# Side-chain replacements in a minibinder against a DUF934 protein

A tyrosine on one helix of the target, a DUF934 domain-containing protein from Cellvibrionales, offers both an aromatic face and a hydroxyl to a binding partner. Around it lie phenylalanines, arginines and a proline-rich loop, and a 63-residue minibinder is modeled against this site. All structures and effects on binding described here are computed, and none has been tested experimentally.

Target sequence: MPKLIKNNAAQDNSWVTIADQEGLAKADLANGKYLVPLELWQQNTELHNANIGVWLNGDTNPSLLTQQLKSAPAIAIEFSAFADGRGFSLARILREDCDFSGELQATGEYMQDQLYYLKRCGFDAFAVPDDANIDSMLASLQDFTNNYQASHDEPRPLFRRR

Starting binder sequence: MKLGNRTEVEKPYYTLVFEKTEEGYFIYVYDEDGELEYEFLFFAFEDIHDYAQAFFGVDVEDN

Computed backbone of the complex, before any changes:
Amino acid sequence: MPKLIKNNAAQDNSWVTIADQEGLAKADLANGKYLVPLELWQQNTELHNANIGVWLNGDTNPSLLTQQLKSAPAIAIEFSAFADGRGFSLARILREDCDFSGELQATGEYMQDQLYYLKRCGFDAFAVPDDANIDSMLASLQDFTNNYQASHDEPRPLFRRR
Amino acid sequence: MKLGNRTEVEKPYYTLVFEKTEEGYFIYVYDEDGELEYEFLFFAFEDIHDYAQAFFGVDVEDN
Repeated sequence: MPKLIKNNAAQDNSWVTIADQEGLAKADLANGKYLVPLELWQQNTELHNANIGVWLNGDTNPSLLTQQLKSAPAIAIEFSAFADGRGFSLARILREDCDFSGELQATGEYMQDQLYYLKRCGFDAFAVPDDANIDSMLASLQDFTNNYQASHDEPRPLFRRR
Repeated sequence: MKLGNRTEVEKPYYTLVFEKTEEGYFIYVYDEDGELEYEFLFFAFEDIHDYAQAFFGVDVEDN
């Protein structure tokens, strides 16, 4: 069962991601909570309800992020790799330029030592990878000051300290 | 430091290369053998500035 870290606790991740128009047409939208690609959500105003959130990734054109997104219950940003920093930019635009105050979920290929930085960018929900240690992730989110200070004094970056 | 189009920073166990392109801002991380280990991409200068400071301890300025 997929897990989500939110409000300093793990919970079930009830969001199901729809990949494209074909998946949208097949989904039972009356029964469940779904994340729909940004352009499909924008093109289909009948999707704008409490059970339908928005999915983005680093290929998303930032100019498509408008204040219409304030009505979404959740937005998930999927990282194709932990080195793909475009998702940080999208999160900042959503929080600062679009005034989005709903759930902002980090999903996909991020690293545990990025969790504090993701939180600083405006993420408040974190999809838990199948093989992750949830207690370790929770500790990383609570120990943000020590992680920051260690980065300044350590000659190796955090993701190389194995 | 100020970012040119391509700026190199040596660290004890890796080398950073900062590159400003039409696609965005890159940080390339090369290991001790000179092999490219990571390629970070950001849309905006503020993002690469914040990331470089937080994870590499490097303070960069836009040129």

In the starting model, the binder's fourth strand makes backbone hydrogen bonds with target A83, G85 and R86, while its helix lies across target F88 and Y117. Each candidate carries replacements in the parent, meaning the best binder so far, which at first is the starting design.

## 1. Y14R

One would expect the Y14R variant to bind about as tightly as the parent. On the binder's second strand, Y14 hydrogen-bonds to the backbone of target P155 and packs against target R156 and P157. Arginine finds no lasting contact, the pose shifts, and binder Y13 and F56 lose target P155 and P157, respectively. These loop contacts appear dispensable, and the parent is kept.

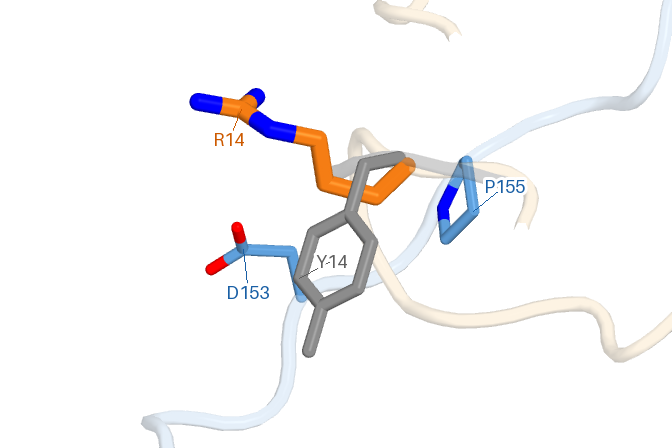
Y14R near target D153 and P155, with the old binder laid onto the new pose; in close-ups the old side chain is gray, the new one orange and target residues blue. In every panel, a dashed line is a polar contact in that particular model; a bond that most other predictions lack is treated as absent in the text.

## 2. D50E and F55Q

Together, D50E and F55Q loosen the predicted hold on the target. In the parent's helix, D50 rests on target Y117, and F55 on target Q114 and Y117. The candidate cannot be placed reliably and is set aside. Trading a phenyl ring for a polar amide may cost packing, although the longer acid could also contribute.

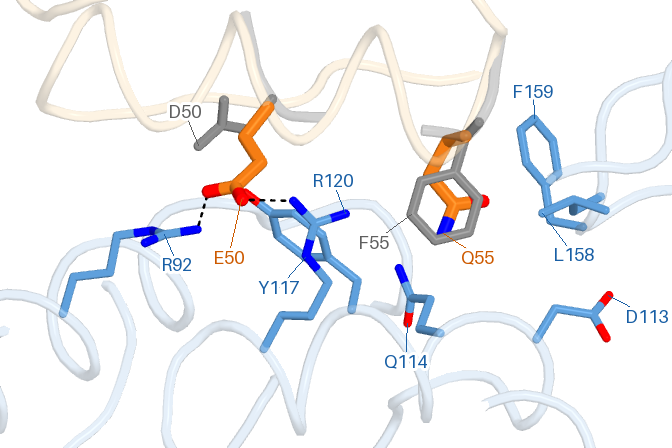
D50E and F55Q, with target residues including Q114, Y117 and R120.

## 3. Y51L

The Y51L variant's affinity is estimated to be far lower than the parent's. Binder Y51, in the helix, packs against target F88 and Y117, hydrogen-bonds to target Q114, and bonds to Y117 through its backbone. Leucine is hydrophobic but has neither ring nor hydroxyl. Their loss plausibly explains the result, though no dependable pose is available to confirm it.

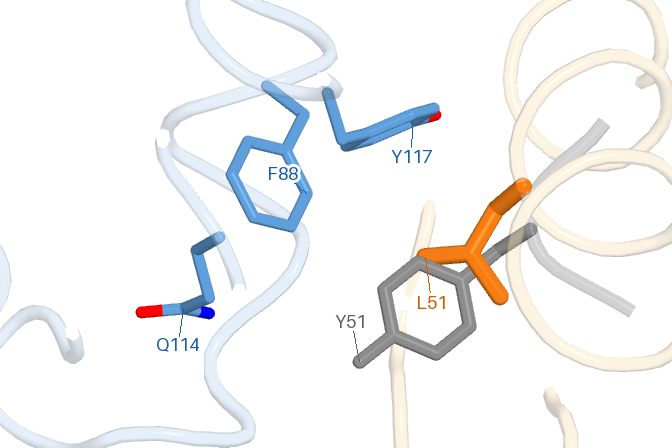
Y51L beside target F88, Q114 and Y117.

## 4. L41M and Y51W

The computation for L41M with Y51W indicates weaker binding. Binder L41 supplies the fourth strand's backbone bonds and packs against target R86; methionine is more flexible. Tryptophan keeps position 51 aromatic but is bulkier and lacks the hydroxyl. The pose is uncertain, and neither replacement can be singled out.

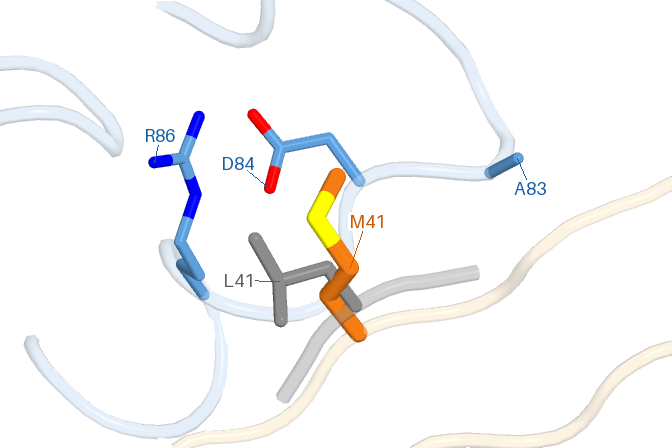
L41M beside target A83, D84 and R86.

## 5. Y51T

Predicted binding strength for Y51T seems lower than for the parent, and no trustworthy pose emerges. Threonine has a hydroxyl, but is probably too short to reach target Q114 or cover target F88 and Y117 as tyrosine does. It is also less suited to a helix.

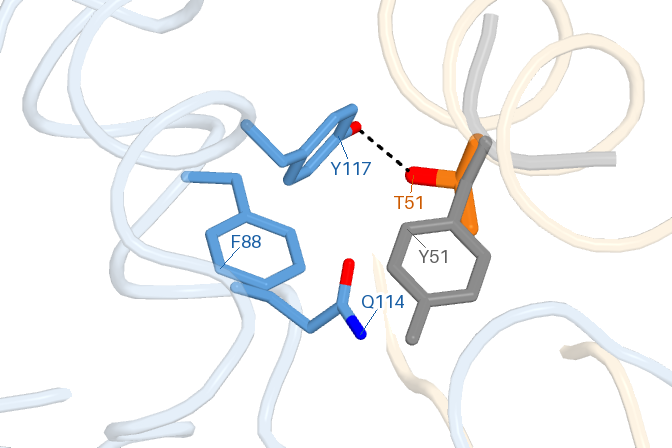
Y51T with target F88, Q114 and Y117.

## 6. P12M and F40Y

One would expect the candidate carrying P12M and F40Y to bind more weakly than the parent. Binder P12, in a loop, touches target P155, while F40 on the fourth strand lies against target F82, A83 and F159. Freeing the loop or adding a hydroxyl in this nonpolar patch could each be costly, but the unresolved pose cannot distinguish them.

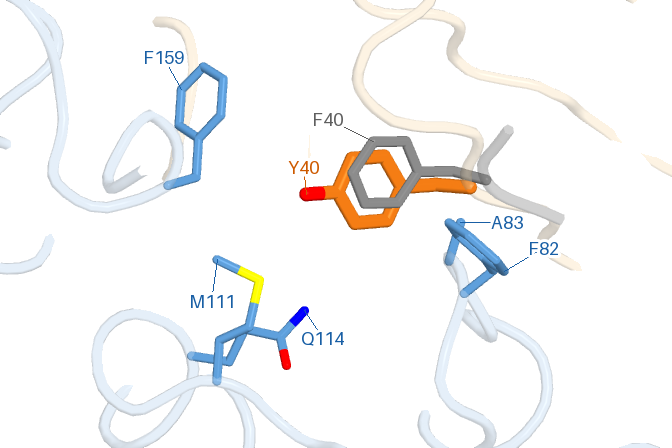
F40Y among target residues including F82, A83 and F159.

## 7. L41F and E46D

L41F and E46D leave the modeled hold looser than the parent's. Binder E46, in the helix, packs against target R92 and forms a salt bridge with it. Aspartate keeps the charge with less reach, while phenylalanine brings more bulk beside target R86. Either might disturb the fit; the candidate's placement is unreliable.

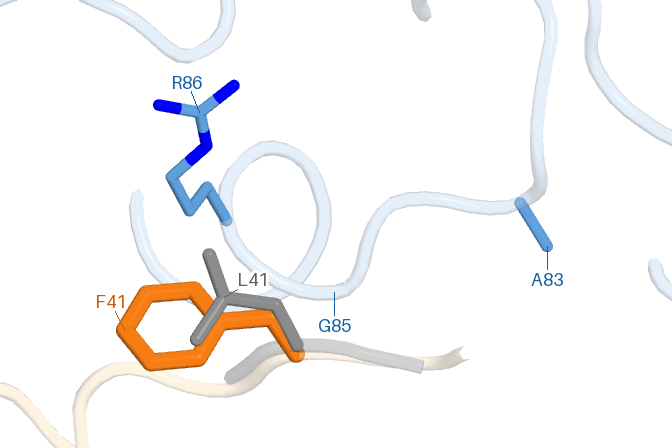
L41F beside target A83, G85 and R86.

## 8. D47T

The D47T variant's affinity is estimated to fall below the parent's. Binder D47, in the helix, packs against and hydrogen-bonds to target S89, and forms a salt bridge with target R92. Threonine cannot make that bridge, which suggests that the carboxylate matters, although the model settles on no clear pose.

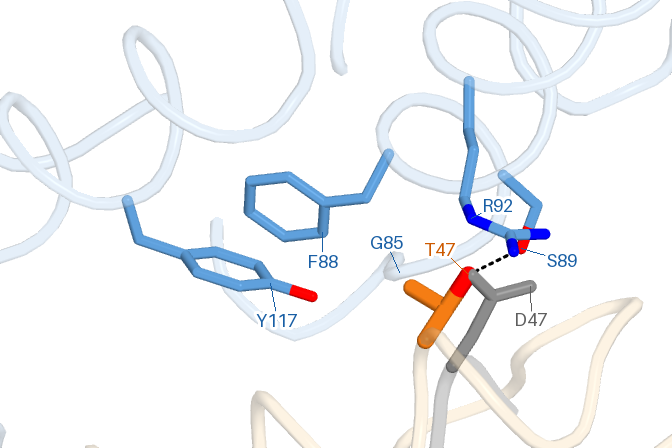
D47T with target residues including S89 and R92.

## 9. A44Q and E46Y

Computed binding for A44Q with E46Y is essentially unaltered. Binder loop residue A44 grazes target S89, and glutamine brushes both S89 and target I93. Y46 keeps the packing on target R92 and exchanges the salt bridge for a hydrogen bond. Binder D50 also gains a hydrogen bond to target Y117 and a salt bridge with target R120. Gains may offset losses, and the parent stays.

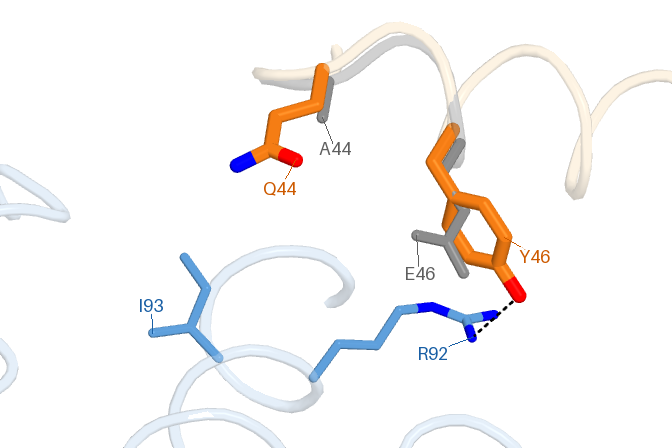
A44Q and E46Y beside target R92 and I93.

## 10. D31W and F55H

Modeled binding with D31W and F55H seems weaker than for the parent, with the pose left in doubt. Binder loop residue D31 only skims target R160, whereas F55 packs against target Q114 and Y117. Histidine, smaller and more polar, may fill that space poorly, but the bulky tryptophan cannot be excluded as a cause.

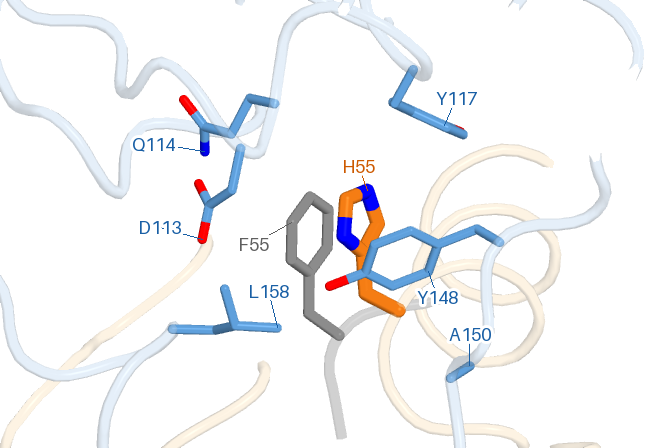
F55H among target residues including Q114, Y117 and L158.

## 11. Y14L and Y51R

One would expect Y14L with Y51R to bind far more weakly than the parent, and no credible pose is found. Leucine cannot repeat Y14's hydrogen bond to the backbone of target P155, while arginine puts a charge where Y51 meets target F88 and Y117. The single replacements make position 51 the likelier cause, though this pair does not isolate it.

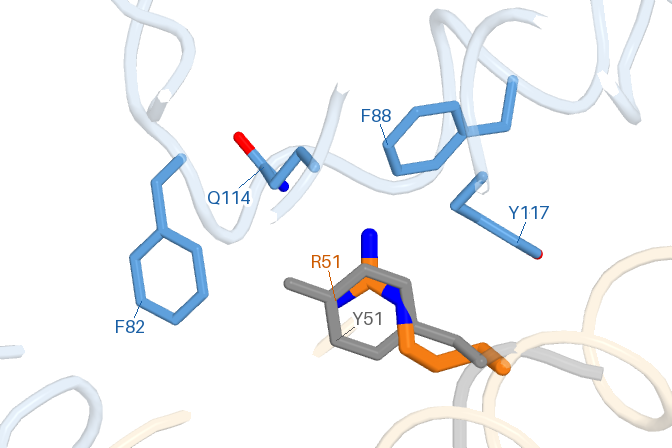
Y51R with target F82, F88, Q114 and Y117.

## 12. E37D

E37D leaves the predicted hold much as it was. On the binder's fourth strand, E37 forms a salt bridge with target R160, and the shorter aspartate keeps no persistent contact. The bridge apparently contributes little, as is common for exposed ion pairs. The parent is retained.

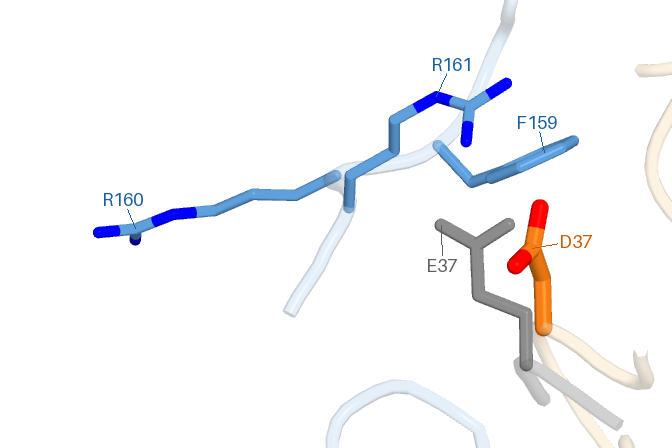
E37D near target F159, R160 and R161.

## 13. F40W and D50Y

With F40W and D50Y, affinity is estimated to be lower than the parent's. Both enlarge a binder side chain already touching the target, F40 at target F82, A83 and F159, and D50 at target Y117. Crowding is a possible explanation, but the pose is too uncertain to locate it.

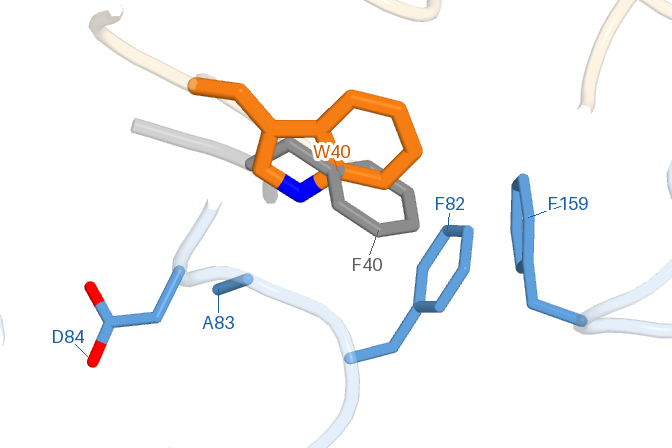
F40W beside target F82, A83, D84 and F159.

## 14. F43Y and D47E

The calculation for F43Y with D47E gives weaker binding and no firm pose. Binder F43, in the loop before the helix, packs against target P62, R86, S89 and L90, and tyrosine adds a hydroxyl to its ring. Glutamate keeps the charge at position 47, but its extra length may misalign the bonds to target S89 and R92. The two effects are not separated.

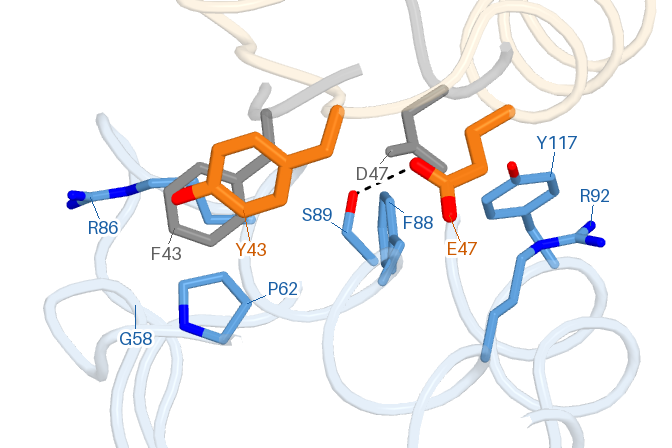
F43Y and D47E, with target residues including P62, R86, S89 and R92.

## 15. E37L and D50N

Predicted binding strength with E37L and D50N seems higher than for the parent. Binder L37 gives up the salt bridge to target R160 without forming a stable contact, and N50 rests on target Y117 as aspartate did. The contacts do not explain the gain, though both replacements remove negative charge and leucine suits a strand. This candidate becomes the parent.

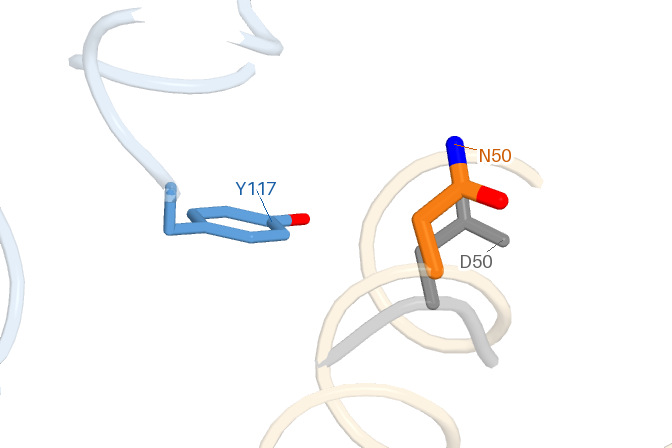
D50N against target Y117.

## 16. N5Q

One would expect the N5Q variant to bind much more tightly than its parent. Position 5 lies on the binder's first strand, where neither amide keeps contact with the target. Any benefit is presumably indirect, perhaps because glutamine suits a strand better than asparagine does. N5Q is carried forward with E37L and D50N.

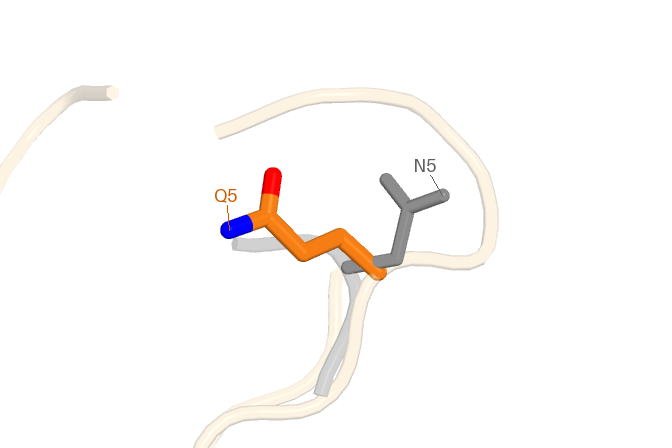
N5Q, with no target residue close enough to be drawn.

## 17. L41I

L41I leaves the computed hold about where it was. Isoleucine preserves the backbone bonds to target A83, G85 and R86 and the packing on R86, and also touches target D84. Backbone pairing appears to accommodate either branched side chain, and the parent keeps L41.

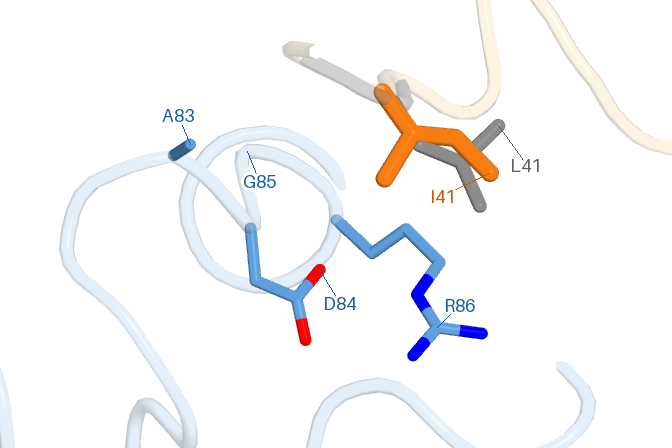
L41I along target A83, D84, G85 and R86.

## 18. T7I and F43Y

The affinity of the candidate with T7I and F43Y is estimated to exceed the parent's. Position 7, on the binder's first strand, has no sustained target contact before or after. Y43 retains the packing on target P62, R86, S89 and L90 and its own backbone bond to S89, and adds hydrogen bonds to the backbone of target G58 and T60.

Those bonds offer a plausible explanation, but T7I may contribute, and F43Y accompanied a predicted loss when paired with D47E in an earlier parent. Both replacements are carried forward.

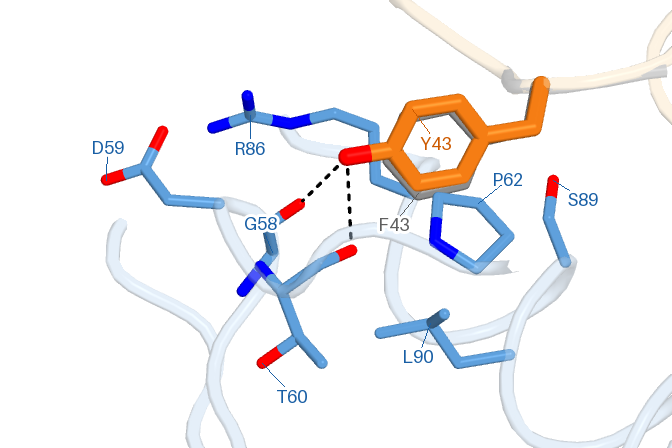
F43Y among target residues including G58, T60, P62 and R86.

## 19. D59E

Computed binding for D59E is effectively unchanged. This binder loop position makes no regular target contact with either acid. Elsewhere, binder Y13 gains packing on target R156 and F40 loses it on target L158, with no evident net effect. The parent stands.

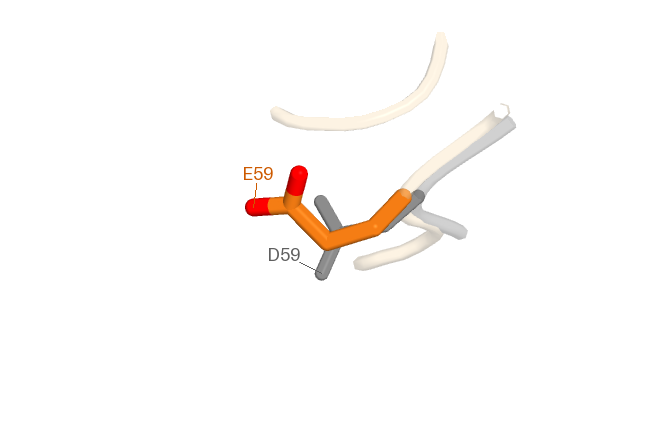
Binder D59E, with no target residue near enough to be drawn.

## The resulting design and the target's preferences

Candidate 18 is the best overall, combining N5Q, T7I, E37L, F43Y and D50N. It has a confidently modeled interface and is predicted to bind far more tightly than the starting design.

Final binder sequence: MKLGQRIEVEKPYYTLVFEKTEEGYFIYVYDEDGELLYEFLFYAFEDIHNYAQAFFGVDVEDN

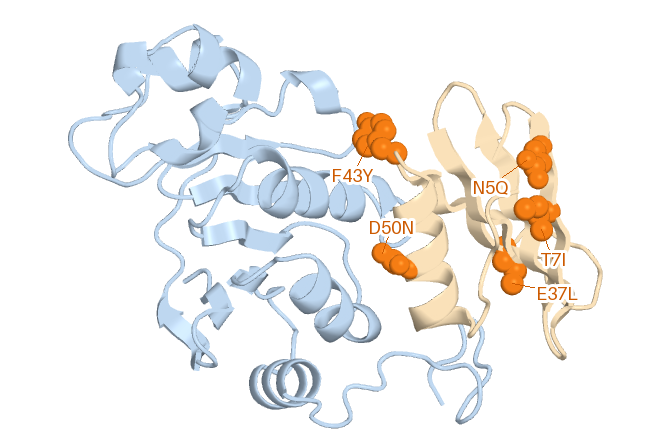
The final complex, with the target pale blue, the binder pale orange and side chains that differ from the start shown as orange spheres.

The predictions favor a paired strand flanked by aromatic side chains. Binder position 41 bonds to the backbone of target A83, G85 and R86, and accepts leucine or isoleucine. Binder Y38, F40 and F42 cover target F82, A83, G85 and F88, while tyrosine at 43 packs near target P62 and reaches the backbone of target G58 and T60.

In the binder's helix, the models favor tyrosine at 51, against target F88, Q114 and Y117, and aspartate at 47, against target S89 and R92. Every candidate altering either is predicted to bind more weakly. The same holds for larger or more polar rings at 40 and polar side chains at 55, although these appear only in pairs, so phenylalanine is the cautious choice at both.

The predictions are more permissive at binder positions 14 and 46, and do not require the salt bridge to target R160. They favor neutral residues at 37 and 50 as a pair, and glutamine at 5, whose large computed benefit arises without any direct contact with the target.